The starting design was a 113-residue nanobody modelled against Cu-Zn superoxide dismutase, with all three CDRs touching a site made mostly of loops.

Target sequence: MKCKIIAAIAMLTAASCGYAAEQEVPMNLVSADGKEVSIGKITIQETPYGLLFTPALHSLSEGIHGFHVHEKGNCAPALKDGKPVAALSAGGHFDPKNTGKHLGPWSPDGHLGDLPALFVTHDGKANYPVLAPRLNSLKEIKGRSLMLHAGGDNHHDHPEPLGGGGARMACGIIQ

Starting nanobody, numbered sequentially rather than by an antibody scheme: QVQLVESGGGLVQPGRSLRLSCAASGYTFGDAYQAWYRQAPGKQRELVASILDEKDIDYADSVKGRFTISRDNGKNTVYLQMNSLKPEDTAVYYCNVNLDVYWGQGTQVTVSS

In CDR1, Tyr27 and Ala32 lay against the target's Leu60–Glu62 stretch, Asp31 met its His122 and Asp123, and Tyr33 made a backbone hydrogen bond with its Ser59. Leu52 of CDR2 rested on target Val37, His58 and Ser59. In CDR3, Asn98 and Val101 reached the target's Met169, while Leu99 and Asp100 sat along its Leu29–Val37 segment. All structures and binding effects here were computed from predicted interfaces, and none was measured. Each mutant was compared with the template, the best design up to that point.

Binding was evaluated for Asp31→Tyr, which was predicted to help. The aspartate had touched the target's Asp123 and shared a backbone hydrogen bond with His122. Tyrosine lost that bond but packed against both residues. Replacing a carboxylate next to another carboxylate with a neutral ring plausibly eased charge repulsion. This mutant became the template.

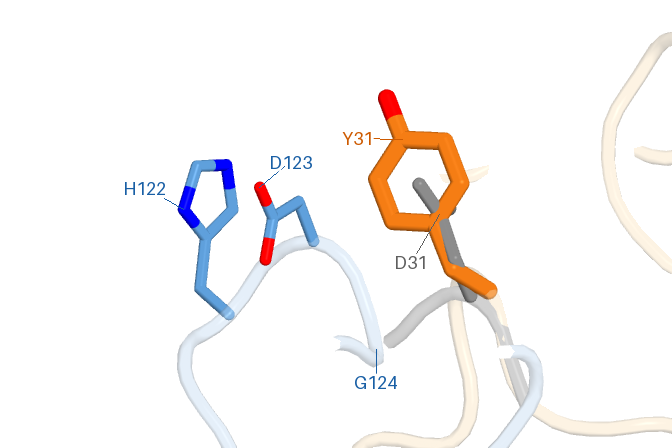
Asp31→Tyr beside target His122, Asp123 and Gly124, with the old side chain gray, the new one orange and target residues blue. Dashes in these pictures mark polar contacts in a single prediction; some don't hold up in repeat predictions, and the text doesn't count them.

Taken together, Thr28→Asn and Ile57→Thr appeared to disfavor predicted binding strongly. Thr28 in CDR1 had only grazed the target's Glu62, and Ile57 in CDR2 had no consistent contact. The mutant could not be placed reliably, which such marginal contacts did not explain, and the template stood.

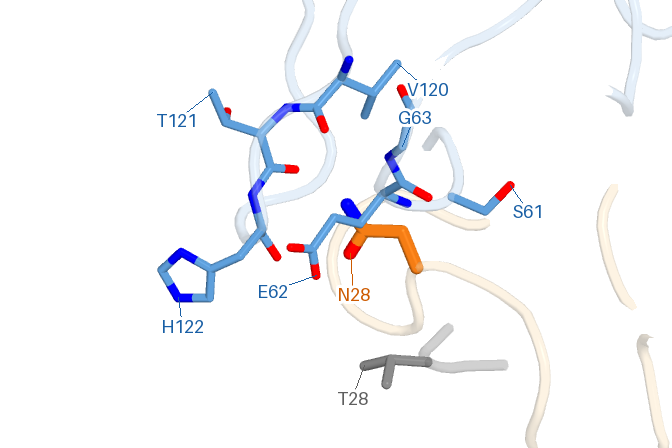
Thr28→Asn, overlaid on the template's pose, near target Ser61, Glu62 and His122.

Given Tyr31→Arg and Asp100→Thr, the binder was expected to bind far worse. No dependable pose emerged. The pair removed both the ring lying on target His122 and Asp123 and the aspartate that touched Ser31 and hydrogen-bonded to the backbone of the target's Ala32. Either loss could have been responsible, and neither substitution was kept.

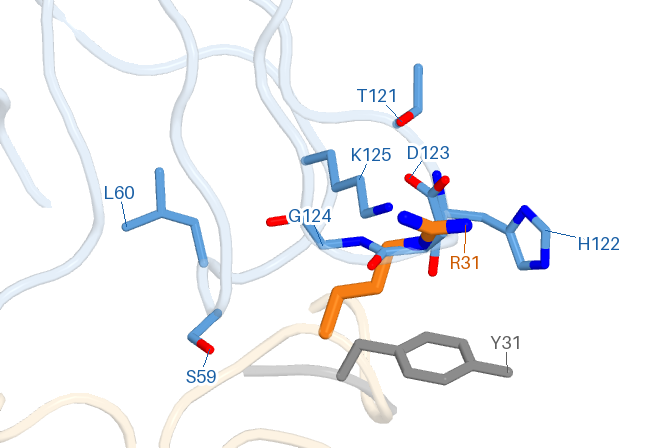
Tyr31→Arg, overlaid on the template's pose, near target His122, Asp123 and Lys125.

The evaluation of Leu52→Gly with Asn98→Leu predicted a large gain in binding. Glycine gave up the packing on target Val37 and His58 and only brushed Ser59. At position 98, a hydrogen bond to the target's Ser61 was traded for packing on Leu60, while contact with Met169 remained. A leucine probably suited those nonpolar neighbours better than an amide, although the two effects were not separated. Both substitutions entered the template.

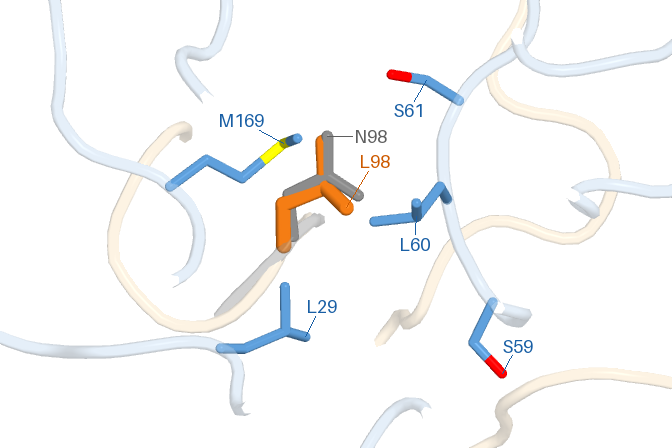
Asn98→Leu among target Leu29, Leu60, Ser61 and Met169.

As a pair, Thr28→Asn and Gly30→Ser appeared strongly unfavorable for computed binding. Neither CDR1 position had held a steady contact in the template, yet the mutant had no reliable placement. The contacts offered no explanation, and the pair was set aside.

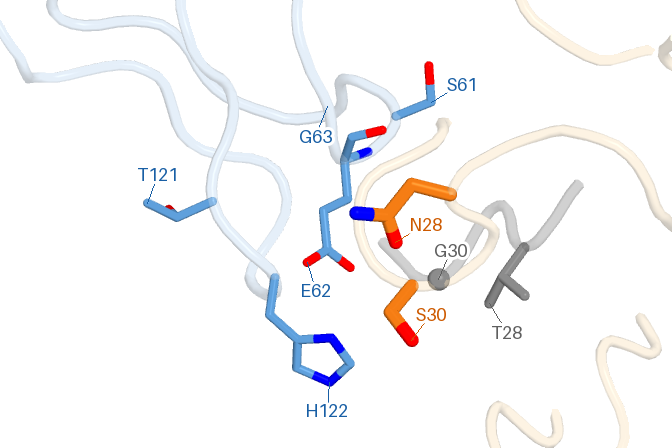
Thr28→Asn and Gly30→Ser, overlaid on the template's pose, near target Ser61, Glu62 and His122.

With Asp53→Ser, the binder was expected to bind no differently. Serine kept this CDR2 position's backbone hydrogen bond to the target's Ser59 and added further bonding and packing there. The binder's Glu54 gained a salt bridge with target Lys125, while its Leu99 lost touch with Lys35. The extra polar contacts brought no net benefit, so the template was unchanged.

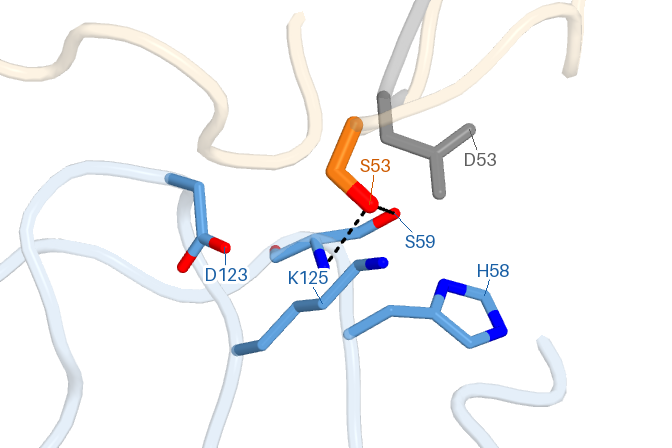
Asp53→Ser beside target His58, Ser59 and Lys125.

Binding was assessed for Gly52→Ser with Leu99→His, which were predicted to hurt it badly. Gly52 had hardly met the target, whereas Leu99 had nestled against its Leu29, Val30, Ser31, Lys35, Glu36 and Val37. With no trustworthy pose to inspect, a polar ring in that partly hydrophobic patch was the likelier cause, though the serine could not be excluded. The template was retained.

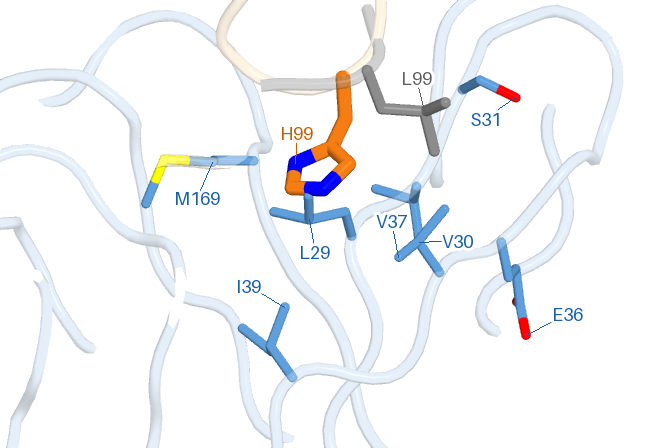
Leu99→His, overlaid on the template's pose, among target Leu29, Val30, Ser31, Glu36 and Val37.

Taken on its own, Leu99→Pro appeared to disfavor predicted binding. Proline reached only the target's Leu29 and Ser31. Its neighbours suffered too, as Leu98 came off target Leu60 and Val101 off Met169. The short, rigid ring probably both underfilled the patch and bent CDR3. Leucine stayed.

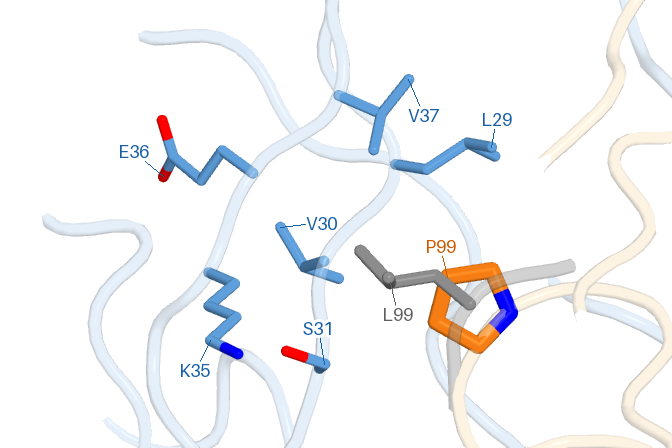
Leu99→Pro against the target's Leu29–Ser31 and Lys35–Val37 stretches.

If given Phe29→Met, the binder was predicted to bind about as well as before. This CDR1 phenylalanine had lightly touched target Leu60 and Ser61, and methionine made no lasting contact. The binder also lost Tyr27's hydrogen bond to the Glu62 backbone and Leu99's contact with Lys35, suggesting that both were dispensable. The substitution was not adopted.

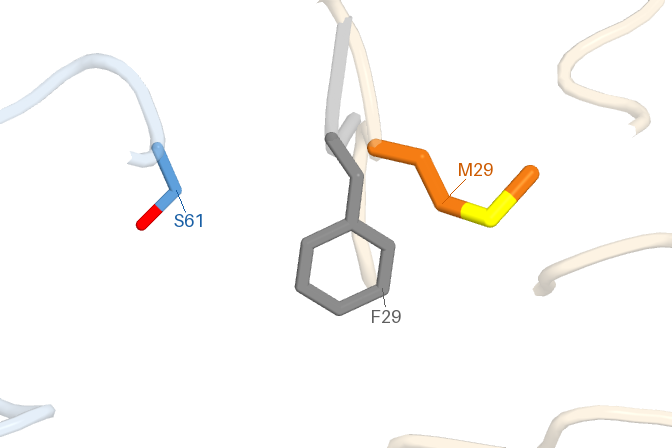
Phe29→Met near target Ser61.

Evaluation of Phe29→Leu with Asp53→Ser predicted neither help nor harm. Leucine likewise made no steady contact, and serine again added a bond to the target's Ser59 backbone. The same Tyr27 and Leu99 contacts disappeared, along with Ala32's packing on target Leu60. Position 29 seemed to tolerate other hydrophobic residues, and the template stood.

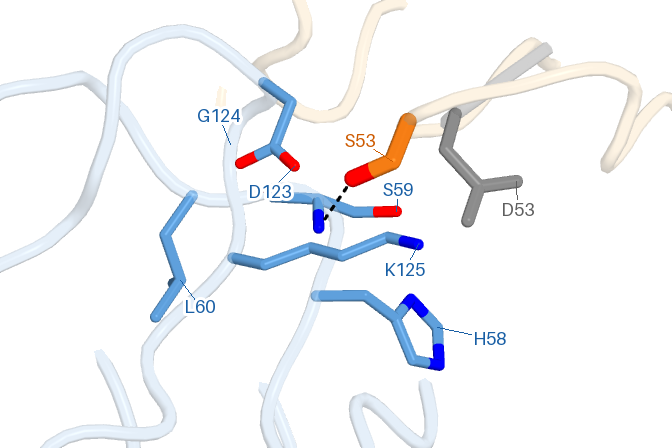
Asp53→Ser near target His58, Ser59 and Leu60.

By itself, Tyr31→Phe appeared neutral for computed binding. Tyrosine by then packed only on the target's Asp123, and phenylalanine did the same, implying that the hydroxyl contributed little. In CDR2, Asp53 gained packing on target His58 and Ser59, and Glu54 paired with Lys125, without net benefit. Tyrosine was retained.

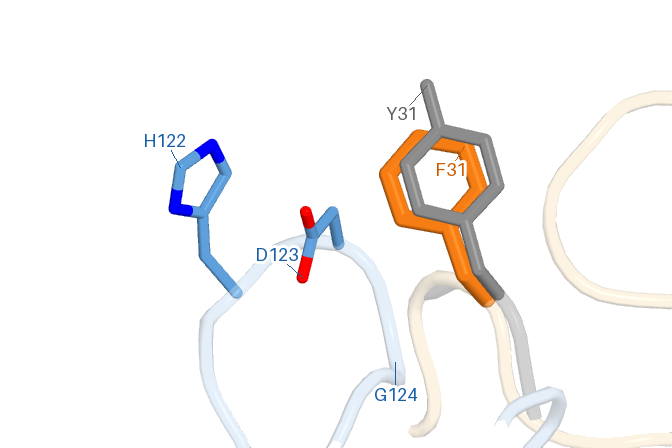
Tyr31→Phe beside target His122, Asp123 and Gly124.

Given Tyr27→Lys and Asp53→Ser, the binder was expected to bind better. Tyrosine had packed on and hydrogen-bonded to the target's Ser61 and had bonded to the Glu62 backbone, whereas lysine merely skimmed Ser61, Glu62 and Ala150. Serine added its bond to the Ser59 backbone. Because Asp53→Ser alone had been neutral, lysine was the probable source of the gain, alone or in combination. A positive charge near Glu62 may have helped, but no salt bridge was seen. This mutant became the template.

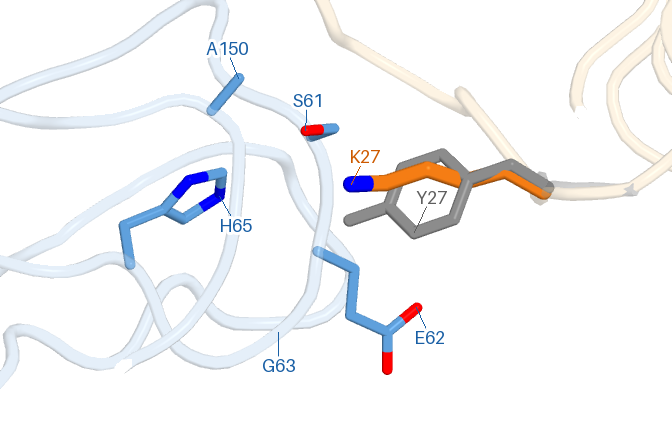
Tyr27→Lys near target Ser61, Glu62 and Ala150.

Binding was evaluated for Gly52→Leu with Glu54→Asp, which were predicted to make no difference. The restored leucine packed on the target's Ser59, while neither acid at position 54 held a contact. This suggested that the earlier large gain owed more to Leu98 than to Gly52. The template was kept.

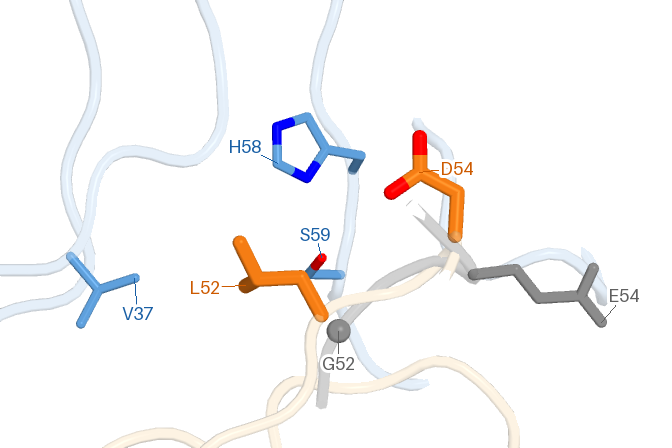
Gly52→Leu and Glu54→Asp near target Val37, His58 and Ser59.

Taken together on this template, Thr28→Asn and Gly30→Ser appeared neutral for predicted binding. Where threonine had grazed the target's Ser61, asparagine hydrogen-bonded to Glu62, and serine newly brushed Leu60, His122 and Gly124. The binder's Lys27 gained a bond to the Ala150 backbone, while its Ala32 left Leu60. The pair was not kept, but the contrast with its earlier collapse suggested that its effect depended on the surrounding sequence.

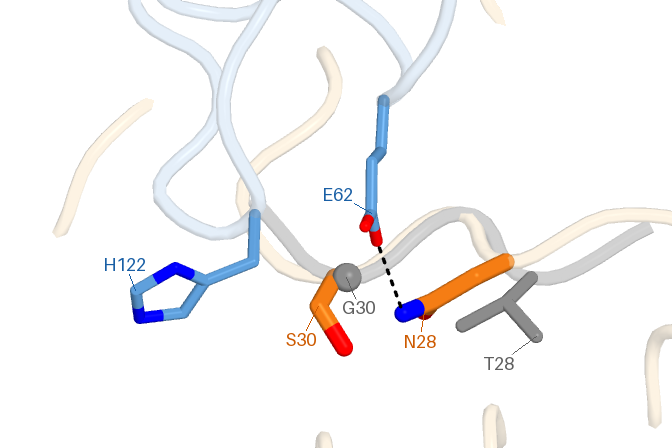
Thr28→Asn and Gly30→Ser beside target Glu62 and His122.

With Tyr31→Thr and Leu99→Arg, the binder was expected to bind worse. Threonine replaced ring packing on the target's Asp123 with a hydrogen bond to its backbone. Arginine kept touching target Leu29, Ser31 and Val37, formed a salt bridge with Asp33 and bonded to the Lys35 backbone, but lost Val30 and Glu36. The binder's Ser53 and Asp100 also gained contacts, with Ser59 and Ser31 respectively. These gains apparently did not repay the lost packing, though the cost could not be assigned to one substitution. The template stood.

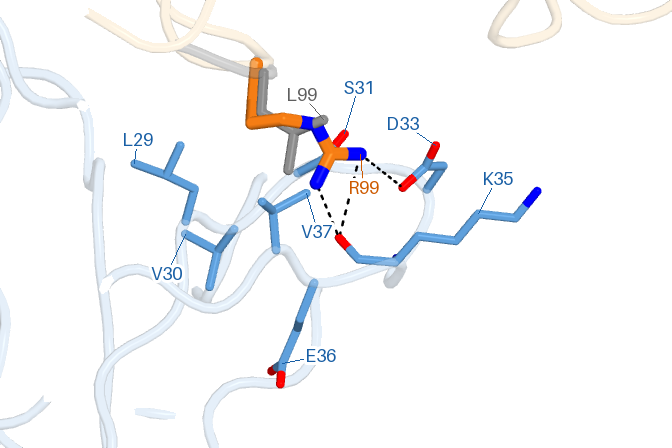
Leu99→Arg among target Leu29, Ser31, Asp33, Lys35 and Val37.

The best design overall carried Tyr27→Lys, Asp31→Tyr, Leu52→Gly, Asp53→Ser and Asn98→Leu. Its interface was modelled with confidence, and it was predicted to bind far better than the start.

Final sequence: QVQLVESGGGLVQPGRSLRLSCAASGKTFGYAYQAWYRQAPGKQRELVASIGSEKDIDYADSVKGRFTISRDNGKNTVYLQMNSLKPEDTAVYYCNVLLDVYWGQGTQVTVSS

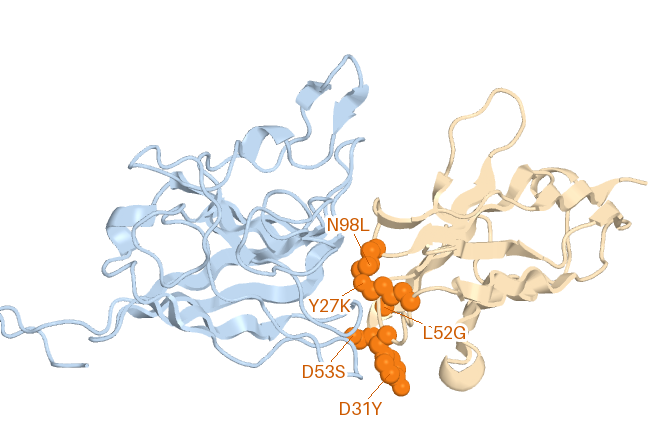
The final complex, with the target pale blue, the binder pale orange and side chains that differ from the start as orange spheres.

For this target, the predictions favored a hydrophobic CDR3, with Leu98 on the target's Leu60 and Met169 and Leu99 filling the patch around its Leu29 and Val37. They also favored an aromatic ring at binder position 31 against Asp123 and, less certainly, lysine at 27 near Glu62. The binder's Tyr33 and Ser53 held the target's Ser59 through hydrogen bonds, and its Ala32, Asp100 and Val101 supplied further contacts, though the need for Ala32, Tyr33, Asp100 and Val101 was never tested singly. Positions 29 and 52–54 looked fairly permissive, and extra hydrogen bonds or salt bridges did not in themselves improve predicted binding. The predictions argued against proline at 99 and, from paired substitutions only, against histidine or arginine there and against giving up the ring at 31.